Tuning a nanobody against the heat shock protein HslJ

An arginine projects from a loop of HslJ, a heat shock protein of Enterobacteriaceae, and a 119-residue nanobody was modelled around it. The structures and binding effects described here were all computed, and none was measured.

Target sequence: MSSGKVSVKREQLEHHRFVLESVNGKTVTGPELSFGEDMMVSGKMCNQFTGEGKLSDGELKVKNLAMTRMMCADPQLNALDGTLSELFSKGAQVDLTANQLTLATAETTLMYKLADLAH

Starting nanobody: QVQLAETGGGLVQPGGARTLSCAASESISSIAIMGWYRQAPGKPRELVAEILGNGLPAYGDSLKGRFTISRDNAANTVNLQMNNLAPEDTALYYCNALSARRGKFTDYWGQGTQVTVSS

Computed backbone of the complex, before any changes:
Amino acid sequence: MSSGKVSVKREQLEHHRFVLESVNGKTVTGPELSFGEDMMVSGKMCNQFTGEGKLSDGELKVKNLAMTRMMCADPQLNALDGTLSELFSKGAQVDLTANQLTLATAETTLMYKLADLAH
Amino acid sequence: QVQLAETGGGLVQPGGARTLSCAASESISSIAIMGWYRQAPGKPRELVAEILGNGLPAYGDSLKGRFTISRDNAANTVNLQMNNLAPEDTALYYCNALSARRGKFTDYWGQGTQVTVSS
């Protein structure tokens, strides 16, 4: 249903690991995102993070996001810590295909690949 | 108010090992991030290692895999195992806790424990 797509359910995300492939179409290597029990999120950009995910009508927000405070040599990764924090605070639209997770706001599109299928 | 107490400092020879422990006045399971910082004379305080509530660690780049941070829930401590110590590791080591109060993350600090490598 191209115009009435069913919202992603938490059961499709929980207990899966995703690897970031691009930000706004630009290739990125290293960042990850995982969902655990009760939509707890964890992962990394430059820094590792945990937070409490809430999925409602295809929108993901994350509360109580805690990030480590290291500095990476790659300035792209350093900037992505802030980008992710802002995206999680605003709420991102979630789209999930068989092996691709997309998190999008008006400003930012993060495209992840399911880790079980990433070789 | 989270109170932190460091132990395990002292004099150690180059190539030696030492474990620092940080006891917390609250359950460490309720603290979002705990970590170790160090400060050598005349230098800025440096982040050494952090550990998230979910057990994921992060390390400063200068450590070259020589240090390991862990949580010990039975002892209610966060420990820093330091191996292959060198004179550059001589510093006052501080425990840090990042904990939420009224929806705001606040840093809490211990008094520090001195590690001195070689004579």

Numbering runs sequentially along each chain rather than following an antibody scheme. The arginine is the target's R69, in a loop running from N64 to M70, beside a strand carrying Q48, F49 and T50.

At the start, the binder's E50 and D107 formed salt bridges with R69, while its Y37 and N96 supplied hydrogen bonds and L47 packed against R69 and M70. CDR2 lay along the target strand, and I33 of CDR1 rested on the target's A66 and M67. Each trial changed the binder and was compared with the incumbent, the best design up to that point.

1. L52S made a far poorer predicted binder. This CDR2 leucine had packed against the target's Q48, F49 and T68, bridging strand and loop, and with serine the model found no reliable pose. A short, polar side chain probably could not fill that space.

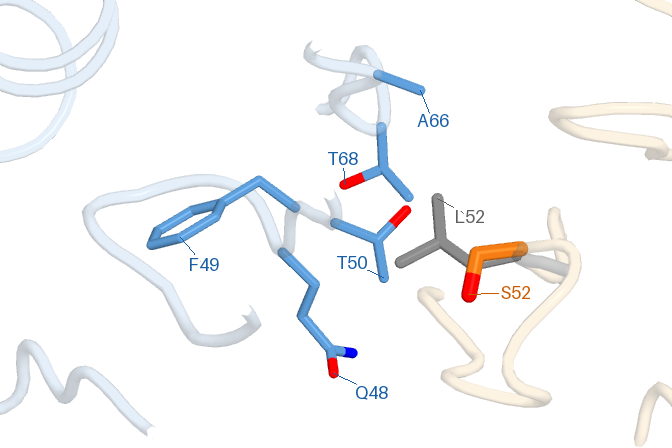
L52S laid onto the earlier pose near target Q48, F49 and T68, with the old side chain gray, the new one orange and target residues blue. The close-ups each come from a single predicted structure, whose polar contacts are dashed; a bond that most other predictions lack is treated as absent in the text.

2. I33V/L56A/S99R/F105K left predicted binding about the same, and the incumbent stayed. V33 kept the target's A66 but lost M67, and A56 still touched Q48. In CDR3, neither R99 nor K105 made steady contact. The binder's L52 picked up M67 and its L98 packed on R69, perhaps offsetting the loss.

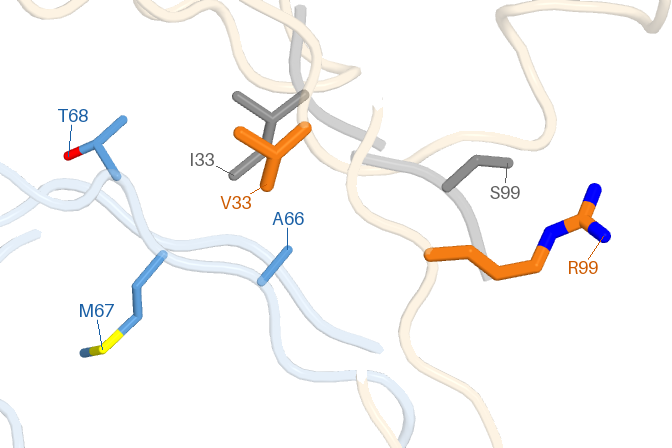
I33V and S99R, with target A66, M67 and T68.

3. I33V alone was predicted to weaken binding greatly. The isoleucine had covered the target's A66 and M67, and the variant could not be placed with confidence. Valine is only a methylene smaller and had been tolerated in trial 2, so its effect seemed to depend on the accompanying changes. The contacts did not settle why.

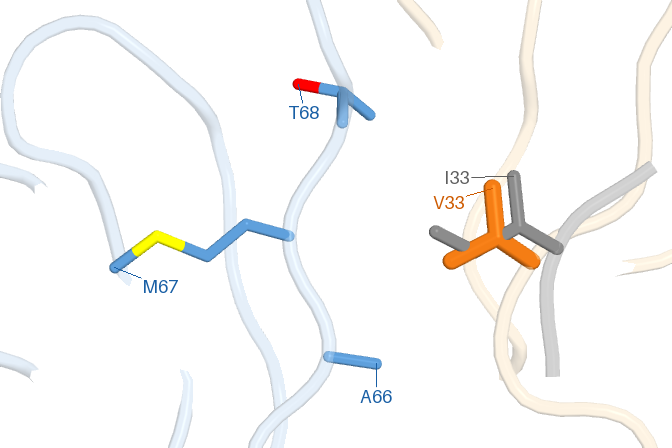
I33V, with target A66, M67 and T68.

4. With A58H, predicted binding was much weaker. The CDR2 alanine had sat against the target's T68 and M70, and no dependable pose emerged with histidine. The rigid imidazole ring may have been too bulky there.

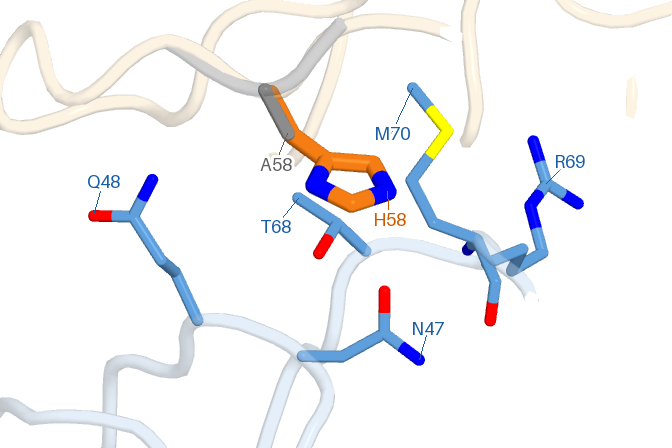
A58H laid onto the earlier pose, near target Q48, T68 and M70.

5. I33Y/D107R was a far poorer predicted binder. It replaced the side chain resting on the target's A66 and M67 with a large aromatic one, and turned a salt-bridge partner of R69 into a like charge. Crowding or repulsion could each explain why the pose became uncertain.

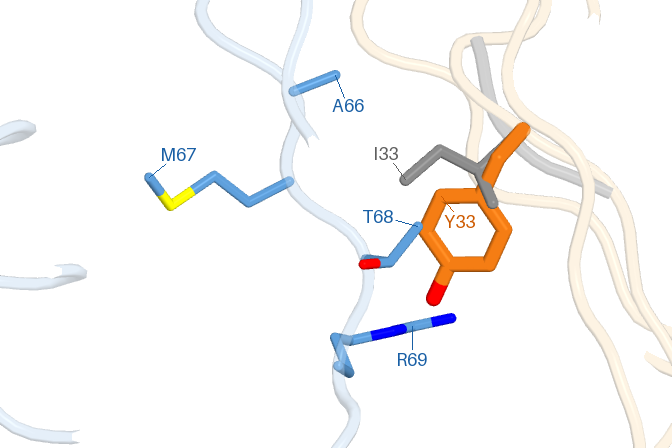
I33Y laid onto the earlier pose, near target A66 through R69.

6. G103N was predicted to strengthen binding and became the incumbent. The CDR3 glycine had made no steady contact. Asparagine packed against the target's K63 and hydrogen-bonded with N64, using backbone groups on both sides. The binder's A100 also settled against N64, and the backbone of R102 bonded to it. An amide can both donate and accept hydrogen bonds, and here it seemed to draw CDR3 onto the start of the target loop.

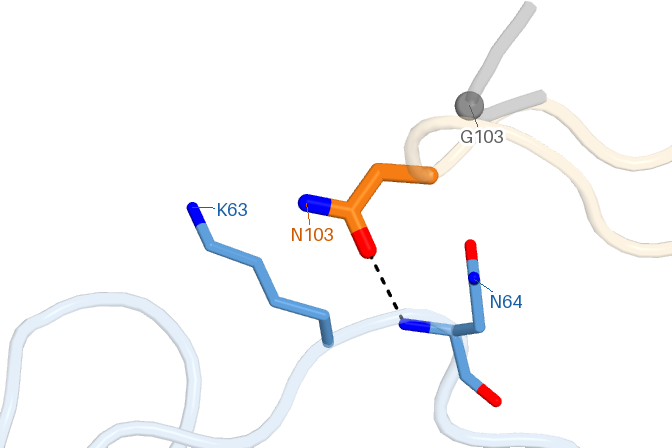
G103N with target K63 and N64, the old binder laid onto the new pose.

7. Y59R weakened predicted binding sharply. This CDR2 tyrosine had only grazed the target's M70, yet the arginine variant had no convincing pose. So slight a contact does not explain the result, though the ring may have supported the nanobody's own structure.

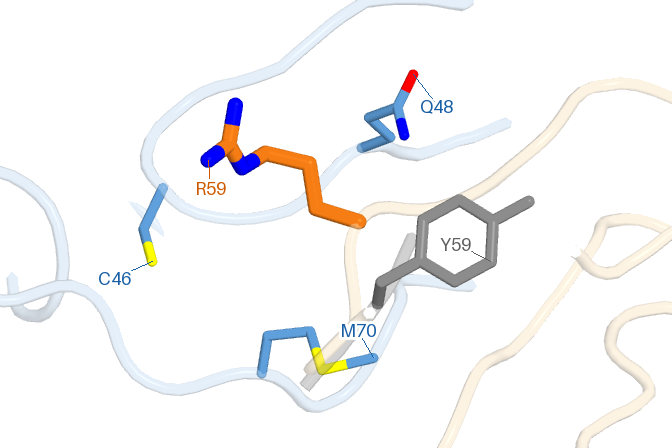
Y59R laid onto the earlier pose, near target C46, Q48 and M70.

8. Predicted binding was far weaker with I33K/L52M/N96S/R102I. The set put a charge against the target's A66 and M67, swapped the leucine bridging strand and loop for a more flexible methionine, and shortened a hydrogen-bond partner of R69. It also altered the residue whose backbone held N64. No reliable pose remained, and no one change could be blamed.

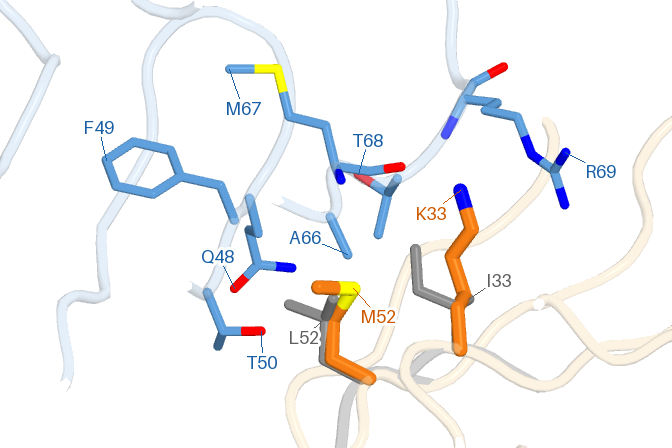
L52M and I33K laid onto the earlier pose, near target Q48 through T50 and A66 through R69.

9. N96Y/A100S gave a much poorer predicted binder. In CDR3, N96 had hydrogen-bonded to the target's R69 and A100 had packed on N64, and the variant found no settled position. Forcing a tyrosine into the group around R69 seemed the likelier problem, but neither change was tested alone.

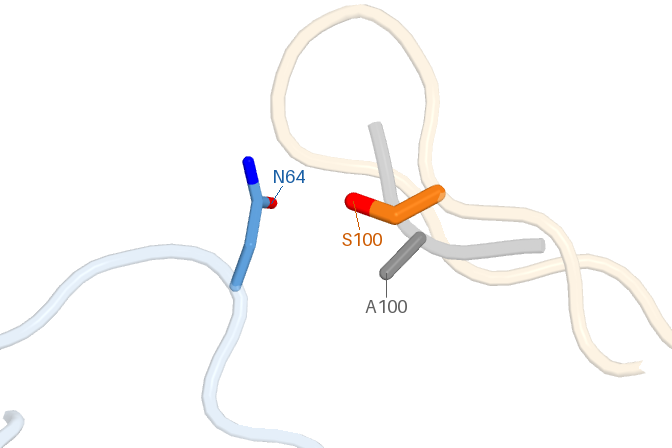
A100S laid onto the earlier pose, beside target N64.

10. L56N/P57A was a better predicted binder and was carried forward. Both positions lie in CDR2, facing the target's Q48. N56 touched it more lightly than leucine had, while A57 kept the backbone hydrogen bond that proline had made. The contacts therefore did not account for the gain. Removing proline's constraint or an exposed hydrophobic side chain might have helped.

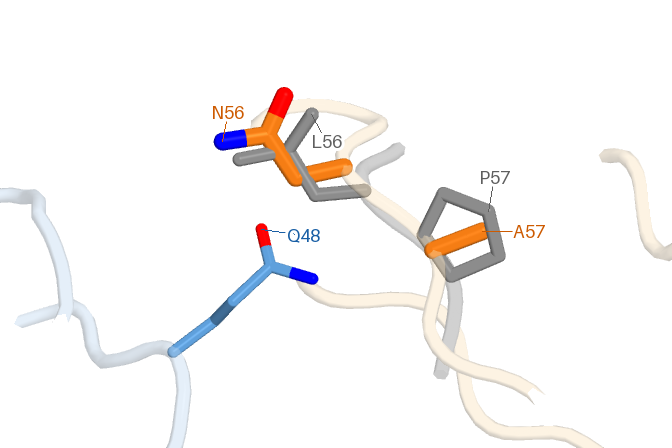
P57A and L56N, with target Q48.

11. Predicted binding was stronger with I33L/A58D/A100I/R102N, which became the incumbent. Where alanine had only packed on the target's T68 and M70, D58 added hydrogen bonds to T68 and to the side chain and backbone of Q48. I100 reached A66 as well as N64, and N102 preserved the backbone bond to N64. L33 kept T68 but gave up A66 and M67. Among the other binder residues, L52 gained A66, N56 closed on Q48, and F105 left N64 and A66. The new polar bonds and the repacking were both plausible contributors, so the credit went to the set.

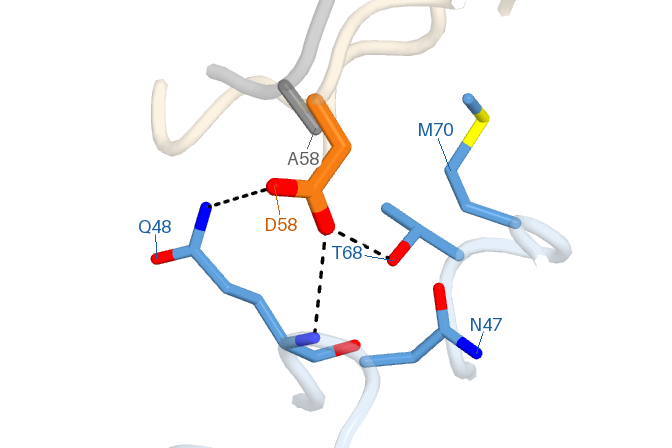
A58D, with target N47, Q48, T68 and M70.

12. L52Q was predicted to weaken binding severely. The leucine by now touched the target's Q48, F49, T50, A66 and T68, and glutamine left the pose unresolved. Since both glutamine and the much shorter serine had fared badly, the position appeared to need hydrophobic character as well as size.

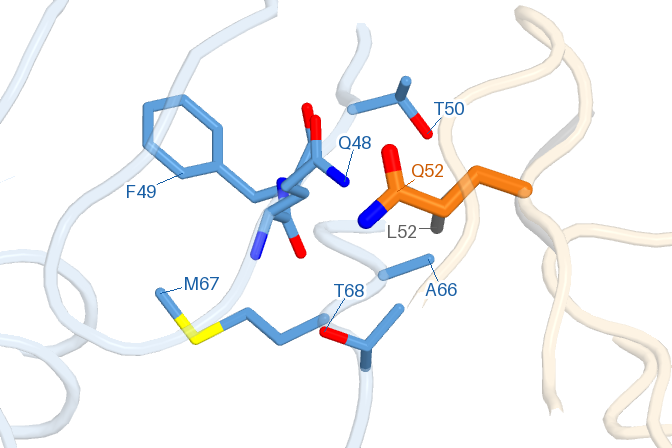
L52Q laid onto the earlier pose, near target Q48 through T50 and A66 through T68.

13. N56S/D58L/L98I/F105D made a far poorer predicted binder. S56 and L58 gave up their predecessors' hydrogen bonds to the target's Q48, and L58 lost the one to T68, though it still packed on T68 and M70. I98 packed more closely on R69, but D105 lost the phenylalanine's contact with L65. Elsewhere, the binder's L47 left M70 and its E50 lost the salt bridge to R69, suggesting a disturbance at the core of the interface.

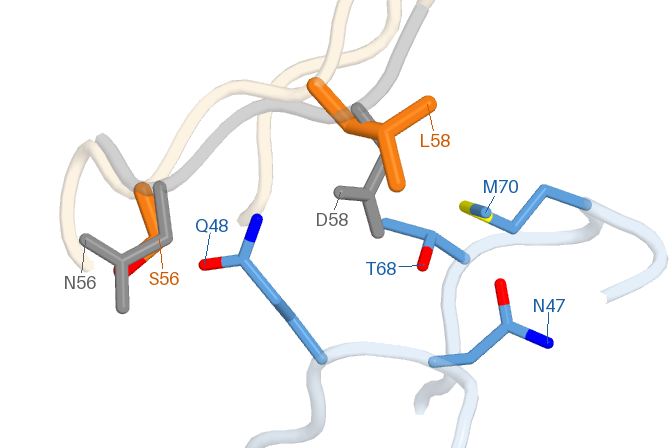
D58L and N56S, with target N47, Q48, T68 and M70.

14. D58A/F105S had little effect on predicted binding and was not kept. A58 packed on the target's T68 and M70 without the aspartate's hydrogen bonds, and S105 no longer reached L65. The binder's N56 lost its packing on Q48, while its E50 gained M70. Neither the D58 bonds nor the F105 ring seemed essential, which argued against crediting trial 11 to aspartate alone.

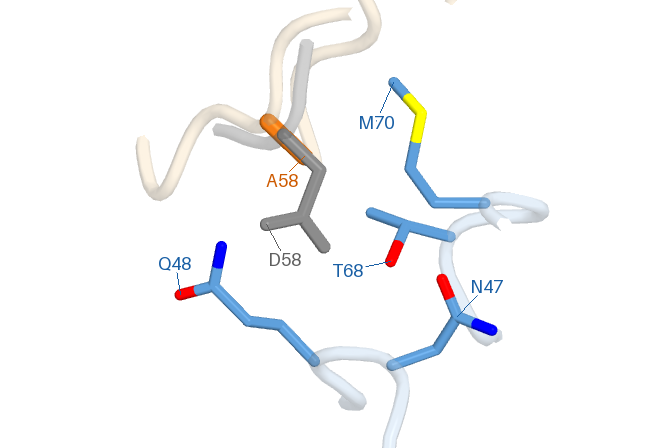
D58A, with target N47, Q48, T68 and M70.

15. For E50M/N54R/F105I/D107S, predicted binding was far weaker. The binder's E50 and D107 had been the acidic partners of the target's R69, with E50 also bonding to its backbone. N54 had packed on T50, and F105 on L65. The variant had no trustworthy pose. Leaving R69 without a countercharge was the most plausible cause, although the trial did not isolate it.

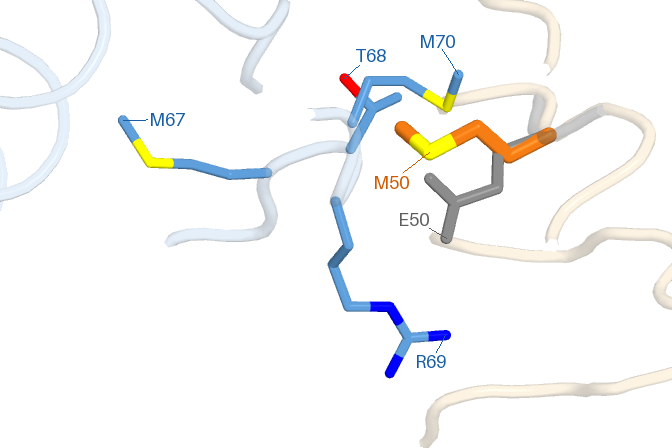
E50M laid onto the earlier pose, near target M67 through M70.

16. L33D/N96E/N103D/F105L was predicted to weaken binding greatly. Acids replaced the leucine on the target's T68 and the asparagines bonded to R69 and N64, while the residue on L65 became smaller. The model could not place the variant reliably. The cost of burying carboxylates, or repulsion between E96 and the binder's other acids around R69, may have outweighed any added attraction.

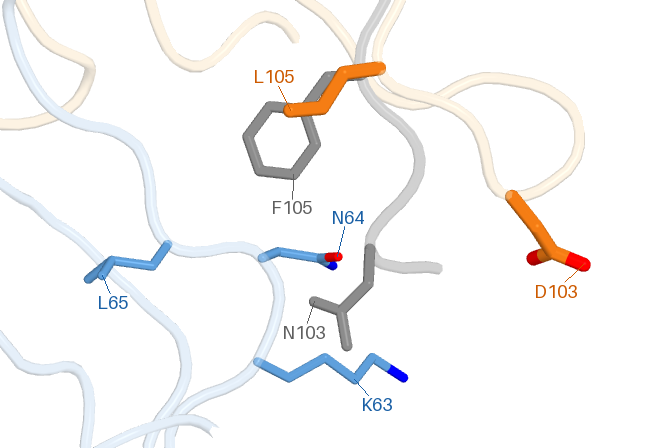
N103D and F105L laid onto the earlier pose, near target K63, N64 and L65.

17. S29R left predicted binding essentially unchanged, and the incumbent stood. Neither serine nor arginine at this CDR1 position made steady contact with the target, so the new charge apparently had nothing to act on.

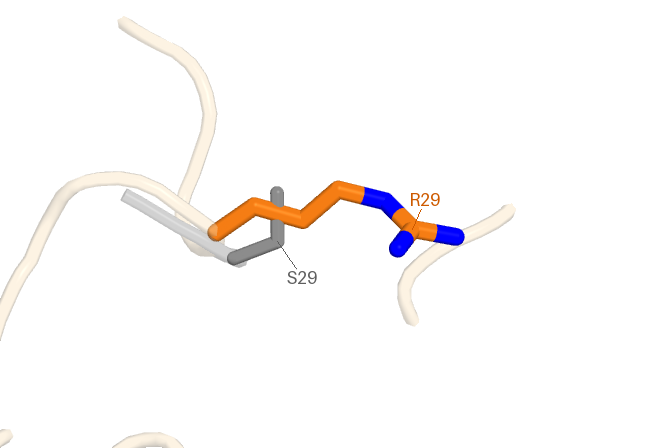
S29R, with no target residue close enough to be drawn.

18. Y59I/I100D/F105Y/D107L was a much poorer predicted binder. I59 brushed the target's M70 as tyrosine had. Y105 kept L65 and added packing and a hydrogen bond at N64. D100 also bonded to N64, but it gave up the isoleucine's packing and brought a negative charge near the target's E52. L107 lost the salt bridge to R69, the binder's N96 lost its bond there too, and A57 and D58 lost bonds to Q48. The gains at N64 apparently could not make up for the repulsion and these losses.

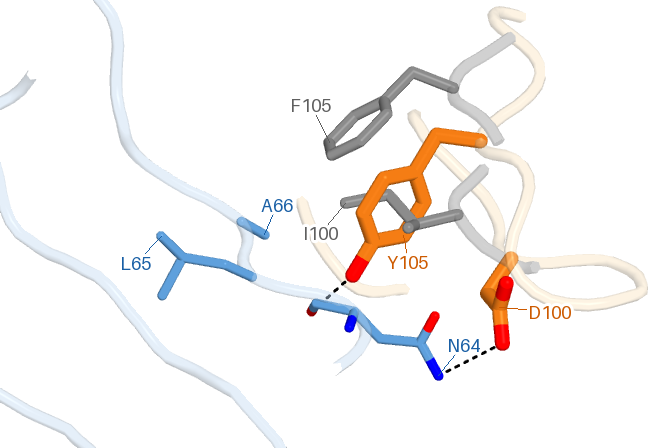
F105Y and I100D, with target N64, L65 and A66.

19. With D58S, predicted binding was about the same, so the incumbent remained. Serine kept a hydrogen bond to the target's Q48 and the packing on T68 and M70, but not the bonds to T68 or the Q48 backbone. The binder's E50 gained M70, and its Y37 lost the bond to R69. Together with trials 4, 13 and 14, this suggested that small size mattered more than charge at position 58.

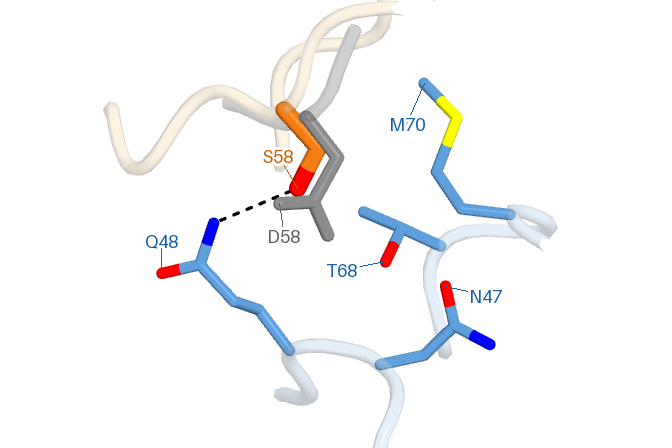
D58S, with target N47, Q48, T68 and M70.

The best design overall came from trial 11 and carried I33L/L56N/P57A/A58D/A100I/R102N/G103N. It was a far better predicted binder than the starting nanobody, and its interface was modelled with confidence.

Final nanobody: QVQLAETGGGLVQPGGARTLSCAASESISSIALMGWYRQAPGKPRELVAEILGNGNADYGDSLKGRFTISRDNAANTVNLQMNNLAPEDTALYYCNALSIRNNKFTDYWGQGTQVTVSS

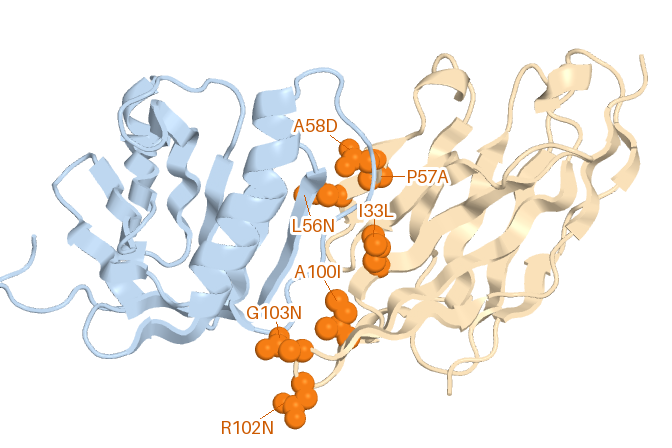
The whole final complex, with the target pale blue, the binder pale orange and side chains that differ from the start as orange spheres.

The predictions favored a binder that surrounded the target's R69 with acids at positions 50 and 107 and neutral hydrogen-bond partners at 37 and 96. Every variant that changed 50, 96 or 107 was a far poorer predicted binder, though each carried other changes too. Between the target's strand and loop, the models favored leucine at binder position 52 and a small residue at 58, whether aspartate, serine or alanine. Q48 was well served by N56 and the backbone of A57. At the target's N64, asparagine at 103 gave the one gain traceable to a single change, and the best design placed a hydrophobic I100 nearby. Position 33 did best with leucine or isoleucine, while 29 and 105 had some latitude.

The predictions argued against polar residues at 52, bulk at 58 and arginine at 59. With less certainty, they also disfavored charge at 33, an acid at 100 near the target's E52, and any loss of the acids that held R69.